# Side-chain edits in a minibinder against elongation factor P

Target, elongation factor P (possibly a single domain): MTRVFGTLCLAALAAAAPALADPGGRIDTLDRGEYTCERPGDATTSRGVPAPDQNFKVVNASAYVSNGKRGKYLRLGDQVTMTSGPLKPNRYEMKNGRYLRQLGPDGQPNGLRCVRER

Starting binder, 80 residues: QQNFVFSEDEKEVLRLLLEVYRRNGSLSERELRKAAQILVEGAEGEMDDERMRRLKRIFERGAENEEGQRQLIEFAEAAA

This is the structural model for those sequences.
Amino acid sequence: MTRVFGTLCLAALAAAAPALADPGGRIDTLDRGEYTCERPGDATTSRGVPAPDQNFKVVNASAYVSNGKRGKYLRLGDQVTMTSGPLKPNRYEMKNGRYLRQLGPDGQPNGLRCVRER
Amino acid sequence: QQNFVFSEDEKEVLRLLLEVYRRNGSLSERELRKAAQILVEGAEGEMDDERMRRLKRIFERGAENEEGQRQLIEFAEAAA
């Protein structure tokens, strides 16, 4: 019985830190501006493949426009979700104030990335 | 009293404020400012000016003192 505690301590510490973040401090917005999206290129180029159907412009604290159609977004910490509109239900992880990685259904990056133009 | 109609994402913000309040016993000025910004800008062009002013005032009072914050929480419970 006592040996089980040693193994559990390592796993618990690694998992607990992100979950203890103050949820109120997570309410945030995206900077307004144009977000231009790309998929990964092949092994012979570092350039991404443009994905203009995925581009969006953040117009205020709760709204975006993509290809002329308006939608809503919600940012919680580094997690961004398109909650309505043409890009629903896209989810992203913000890596810095200008860089978003789209998340697949499994919650892992799927290769699509979006960068805010200045 | 008039009811506010919020979208599901706006209700999610209100529910998050309720969760924080229950957990921490209070809401910070930053939390209130961000939530107000989301709700007010989300309502532009959809909410009449009287309701917009009342919404702004609810959040302003919530940042001023504990009684105003309790009133904001009651509003959030009804609207979420």

The target site combines a hydrophobic patch (I27, L74, L76) with charged residues D28 and K72 and a loop spanning N60 to S62. Binder helix 1 covers the patch and reaches K72, while helix 2 meets the loops carrying D28 and A61. All structures and outcomes here are computed, with no laboratory measurement behind them. Each mutant is built on and compared with the reference, the best design so far.

## 1. G42N

Binder G42, in helix 2, hydrogen-bonds through its backbone to target S62. For G42N, the predicted binding verdict is unfavorable. The mutant has no reliable pose; this close backbone approach may leave little room for a side chain.

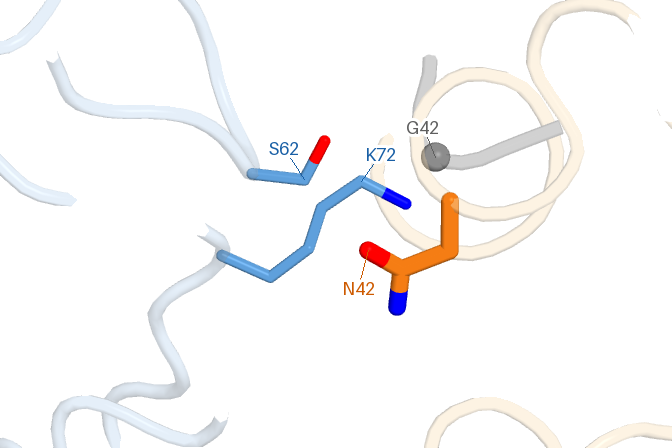
G42N near target S62 and K72, with the old residue gray, the new one orange and target residues blue. Only one of the repeated predictions is pictured each time, with dashes for its possible hydrogen bonds; the text goes by what most predictions agree on, which may be fewer bonds.

## 2. L16H/R23M/E31Q

Binder L16 rests on target I27 and L76, R23 grazes target P23, and E31 skims target G24 and G25. These edits leave a much weaker predicted binder. Its placement becomes uncertain. Polar histidine on the hydrophobic patch is a plausible cause, although the edits are not separated.

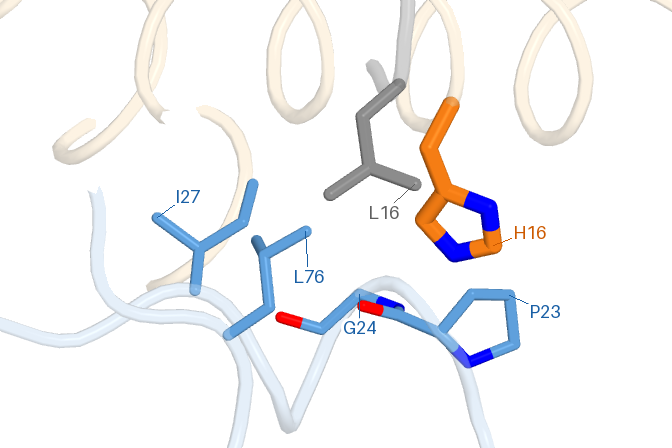
L16H, overlaid on the reference pose, with target P23, G24, I27 and L76.

## 3. D9E/R23K/K34R

Binder D9 lies against target T83, R23 brushes target P23, and K34 forms a salt bridge with target D28 and a hydrogen bond with T29. After these edits, the binder is expected to lose affinity. No dependable complex emerges. Every charge is conserved, so side-chain length or shape probably matters at one or more of these positions.

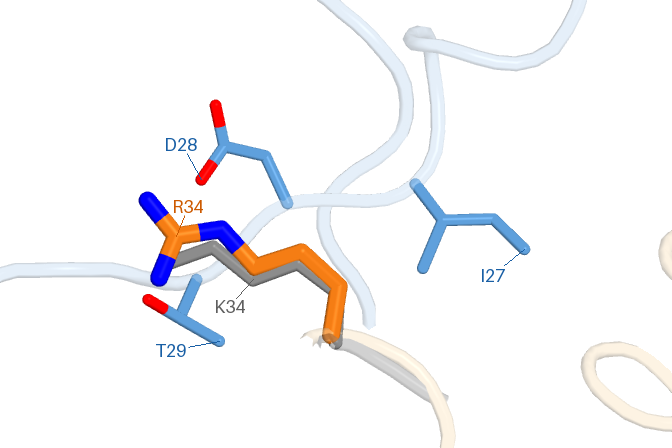
K34R beside target I27, D28 and T29.

## 4. E10Y/L17M/K34I

Binder E10 pairs with target K72, L17 contacts target I27, and K34 engages target D28 and T29. The mutant underperforms the reference in predicted binding. Its contacts are unresolved, but neither tyrosine nor isoleucine can preserve the original salt bridges, which may contribute.

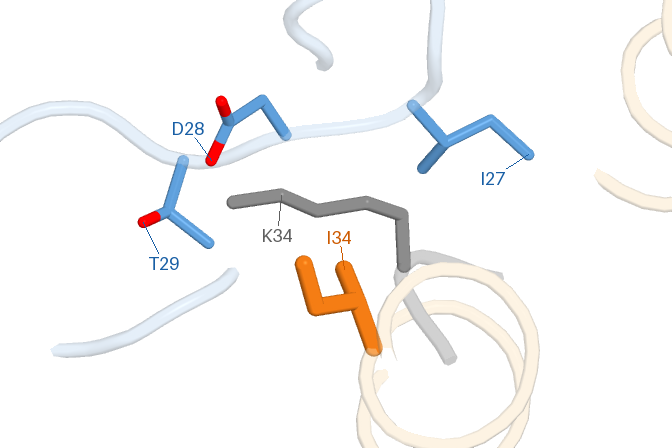
K34I beside target I27, D28 and T29.

## 5. D9L/L17E/K34Q

Binder D9 touches target T83, L17 meets target I27, and K34 bonds to target D28 and T29. With these edits, the modelled binder ends up binding far worse. It finds no settled position. A carboxylate beside target I27 and the loss of a positive partner for D28 could both be costly.

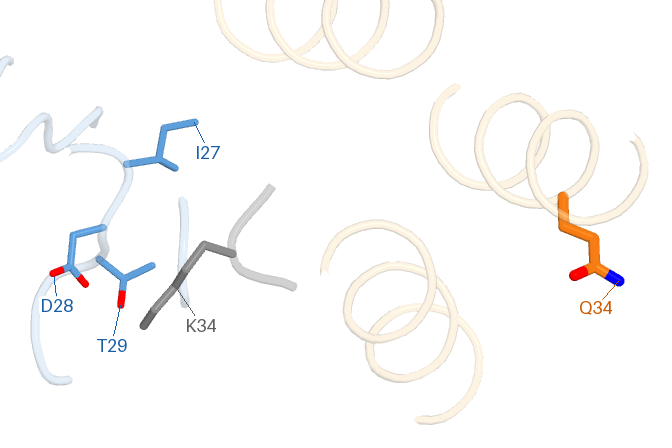
K34Q, overlaid on the reference pose, with target I27, D28 and T29.

## 6. R30L

Binder R30, in helix 2, also forms a salt bridge with target D28. The computed verdict on R30L is unfavorable for binding. No trustworthy pose results. Leucine cannot pair with a carboxylate, and the result suggests that binder K34 alone serves this acidic loop less well.

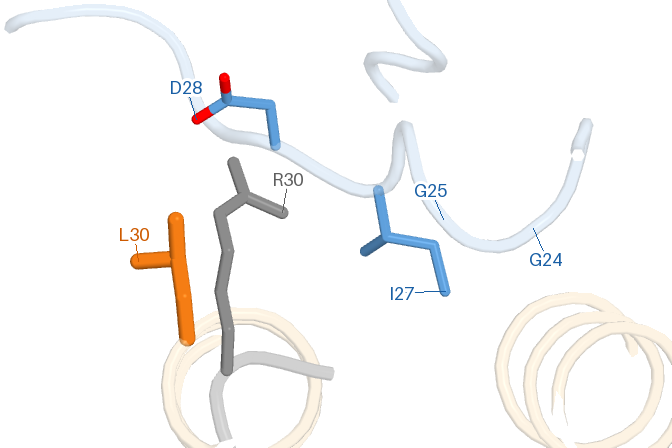
R30L near target G24, G25, I27 and D28.

## 7. E12M

Binder E12, in helix 1, lies against target L74. E12M leaves a stronger predicted binder and is carried forward in the new reference. Methionine keeps the same contact, so the likely benefit is the removal of a negative charge beside a hydrophobic side chain.

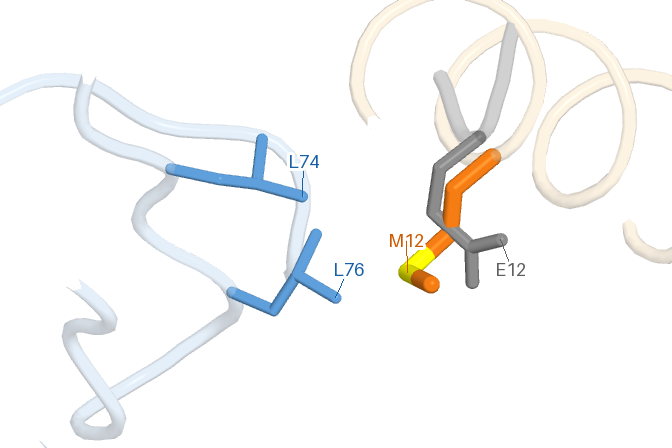
E12M beside target L74 and L76.

## 8. L17A

Binder L17, in helix 1, sits against target I27. After L17A, predicted affinity falls below that of the reference. Alanine scarcely reaches I27. Binder D9 gains a salt bridge to target K72 and binder E31 a contact with target R26, but these apparently do not repay the lost hydrophobic packing.

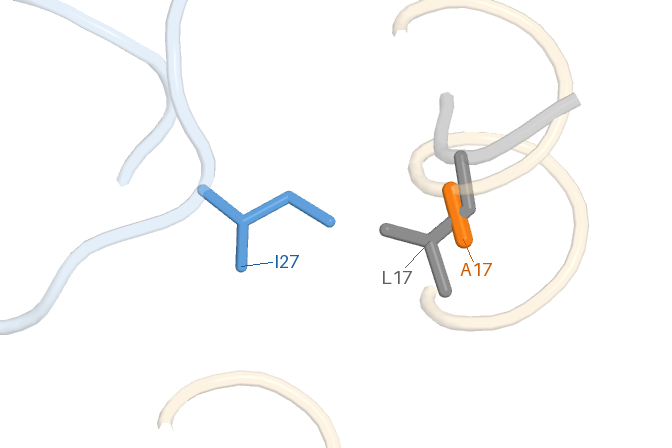
L17A beside target I27, with the reference binder overlaid on the mutant pose.

## 9. K34E

Binder K34, in helix 2, pairs with target D28 and hydrogen-bonds to T29. Assessed for predicted binding, K34E greatly underperforms the reference. The binder cannot be placed reliably. Reversing the charge probably turns attraction to D28 into repulsion, and the earlier mutants lacking this lysine are also consistent with its importance.

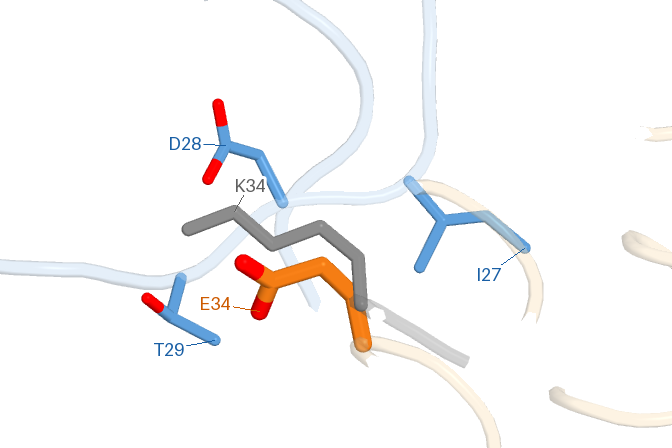
K34E beside target I27, D28 and T29.

## 10. A35M

Binder A35, in helix 2, only grazes target I27. As for A35M, the design is predicted to bind worse. Methionine now presses against I27, and binder L16 gains contact with target L74. These added contacts do not explain the loss.

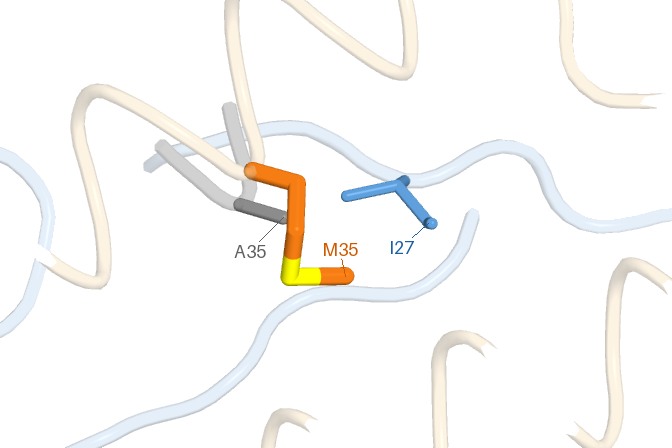
A35M beside target I27, with the reference binder overlaid on the mutant pose.

## 11. V20Y/R23M/E41Q

Binder V20 contacts target P23 and G24, and binder R23 now also rests on P23. Binder E41 lies along target N60 and A61, hydrogen-bonding to the A61 backbone. Here the predicted binding verdict is strongly unfavorable. With no clear pose, crowding by tyrosine and weaker hydrogen bonding by glutamine both remain possible causes.

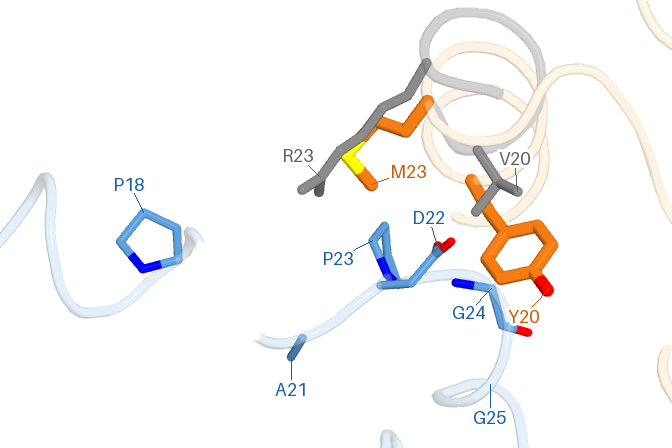
V20Y and R23M, overlaid on the reference pose, near target D22, P23 and G24.

## 12. V20A/E31L/E41L

Binder V20 meets target P23 and G24, while binder E31 and E41 hydrogen-bond to the target backbone at G24 and A61, respectively. The edits leave a binder expected to be far weaker. Its docking is uncertain. Leucine side chains cannot make those hydrogen bonds and alanine offers less packing surface, so any of the edits could contribute.

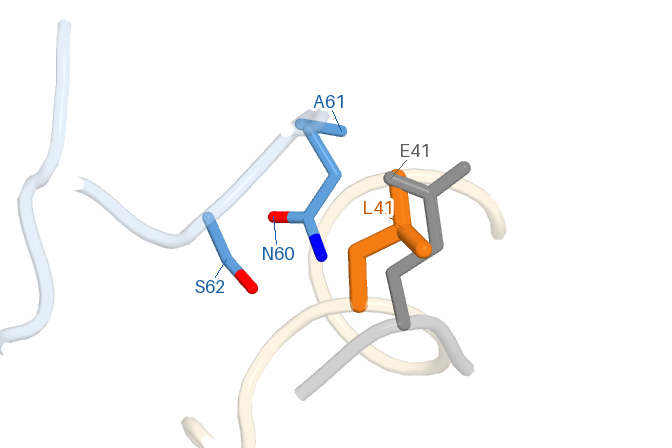
E41L, overlaid on the reference pose, with target N60, A61 and S62.

## 13. I38H

Binder I38, in helix 2, lightly touches target I27, D28, T29, A61, S62 and L74. After I38H, the binder shows a large computed loss in affinity. No convincing arrangement is found. The position is central despite its light contacts, and a flat, polar ring probably fits this enclosed space poorly.

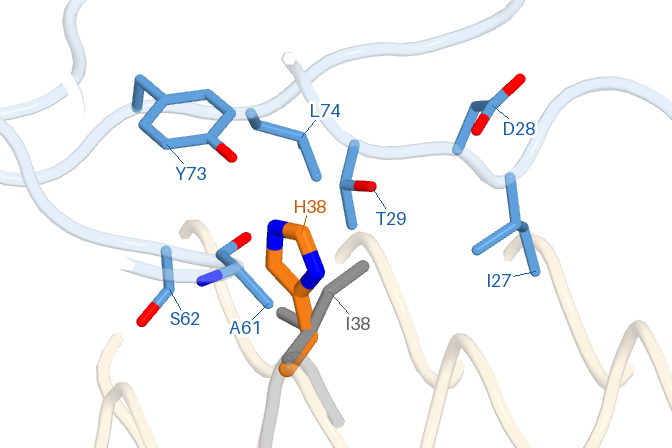
I38H, overlaid on the reference pose, among target I27, D28, T29, A61, S62 and L74.

## 14. E10D/R23M/G42S

Binder E10 forms a salt bridge with target K72, R23 leans on target P23, and the G42 backbone bonds to target S62 and K72. In predicted binding, this mutant underperforms the reference. The shorter D10 hardly reaches K72, M23 has no stable target contact, and S42 bonds to K72 but not S62. Together these losses may outweigh a new hydrogen bond from binder E31 to the target I27 backbone.

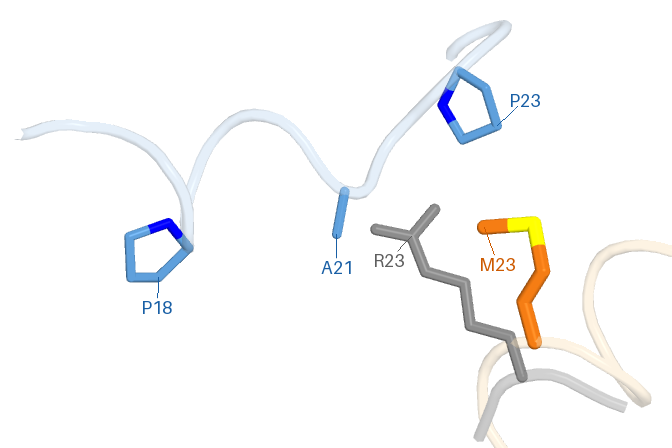
R23M near target P18, A21 and P23.

## 15. M12N/V13A/E60R

In binder helix 1, M12 rests on target L74 and V13 brushes target I27 and L74. Binder E60, in helix 3, has no lasting target contact. With these edits, the design is predicted to bind far better and becomes the reference.

N12 and A13 only skim target L74, and R60 remains unengaged. Elsewhere, binder L16, V20 and E31 gain packing against target L74, I27 and R26, respectively. Smaller side chains at 12 and 13 may let helix 1 settle onto the patch, with position 12 still uncharged. A longer-range charge effect of E60R is also possible, and no single edit can be credited.

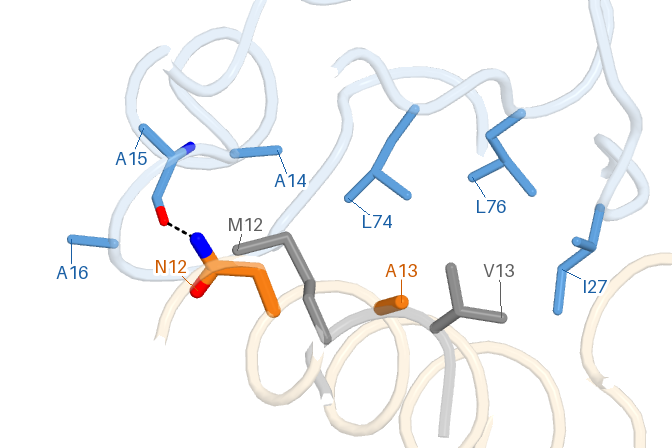
M12N and V13A near target I27, L74 and L76.

## 16. L16R/E29R/D48T

Binder L16 covers target I27, L74 and L76, whereas binder E29 (helix 2) and D48 (a loop) make no persistent target contact. The modelled binding verdict is sharply unfavorable. The pose is unresolved. Burying a charge in the hydrophobic patch is the likeliest cause, in keeping with the L16H mutant, although both carry other edits.

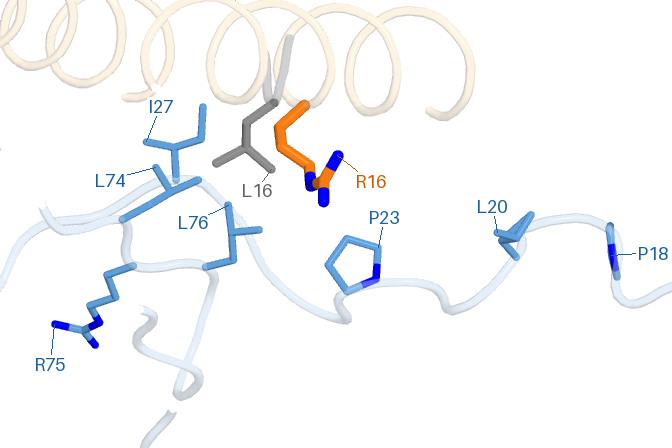
L16R near target P23, I27, L74 and L76.

## Final design and what the target favors

The best design is mutant 15, which differs from the start by E12N/V13A/E60R and is predicted to bind far better.

Final binder: QQNFVFSEDEKNALRLLLEVYRRNGSLSERELRKAAQILVEGAEGEMDDERMRRLKRIFRRGAENEEGQRQLIEFAEAAA

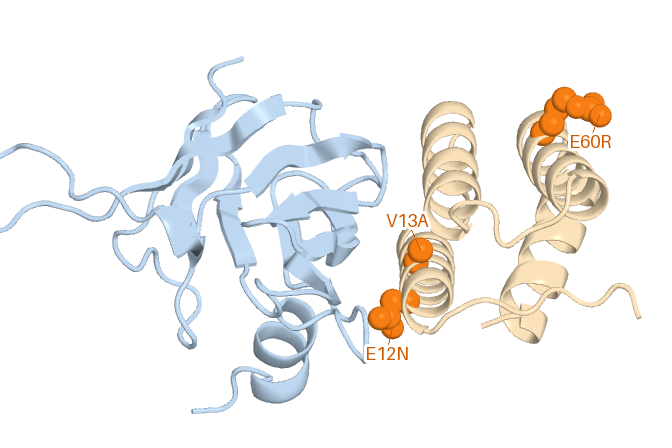
The final complex, with the target pale blue, the binder pale orange and side chains that differ from the start as orange spheres.

The predictions favor an aliphatic center. Binder L16, L17 and V20 gather around target I27, with L16 extending to target L74 and L76, while binder I38 rests on target T29 and A61. Beside this center, they favor an uncharged residue at binder position 12 and alanine at 35. Alanine at 13 and arginine at 60 are supported only in combination with N12.

Around the center, they favor complementary charges: binder R30 and K34 for target D28, binder D9 and E10 for target K72, and binder E44 for target R70. Binder glutamates 31 and 41 hydrogen-bond to the target backbone at I27 and A61, and glycine at 42 offers its own backbone to target S62 and K72.

Single edits argue against shrinking binder L17, removing the positive charge at 30, reversing it at 34, enlarging A35 or G42, and placing histidine at 38. Combined edits suggest, less firmly, avoiding polar or charged residues at 16 and changes to the length of salt-bridging side chains.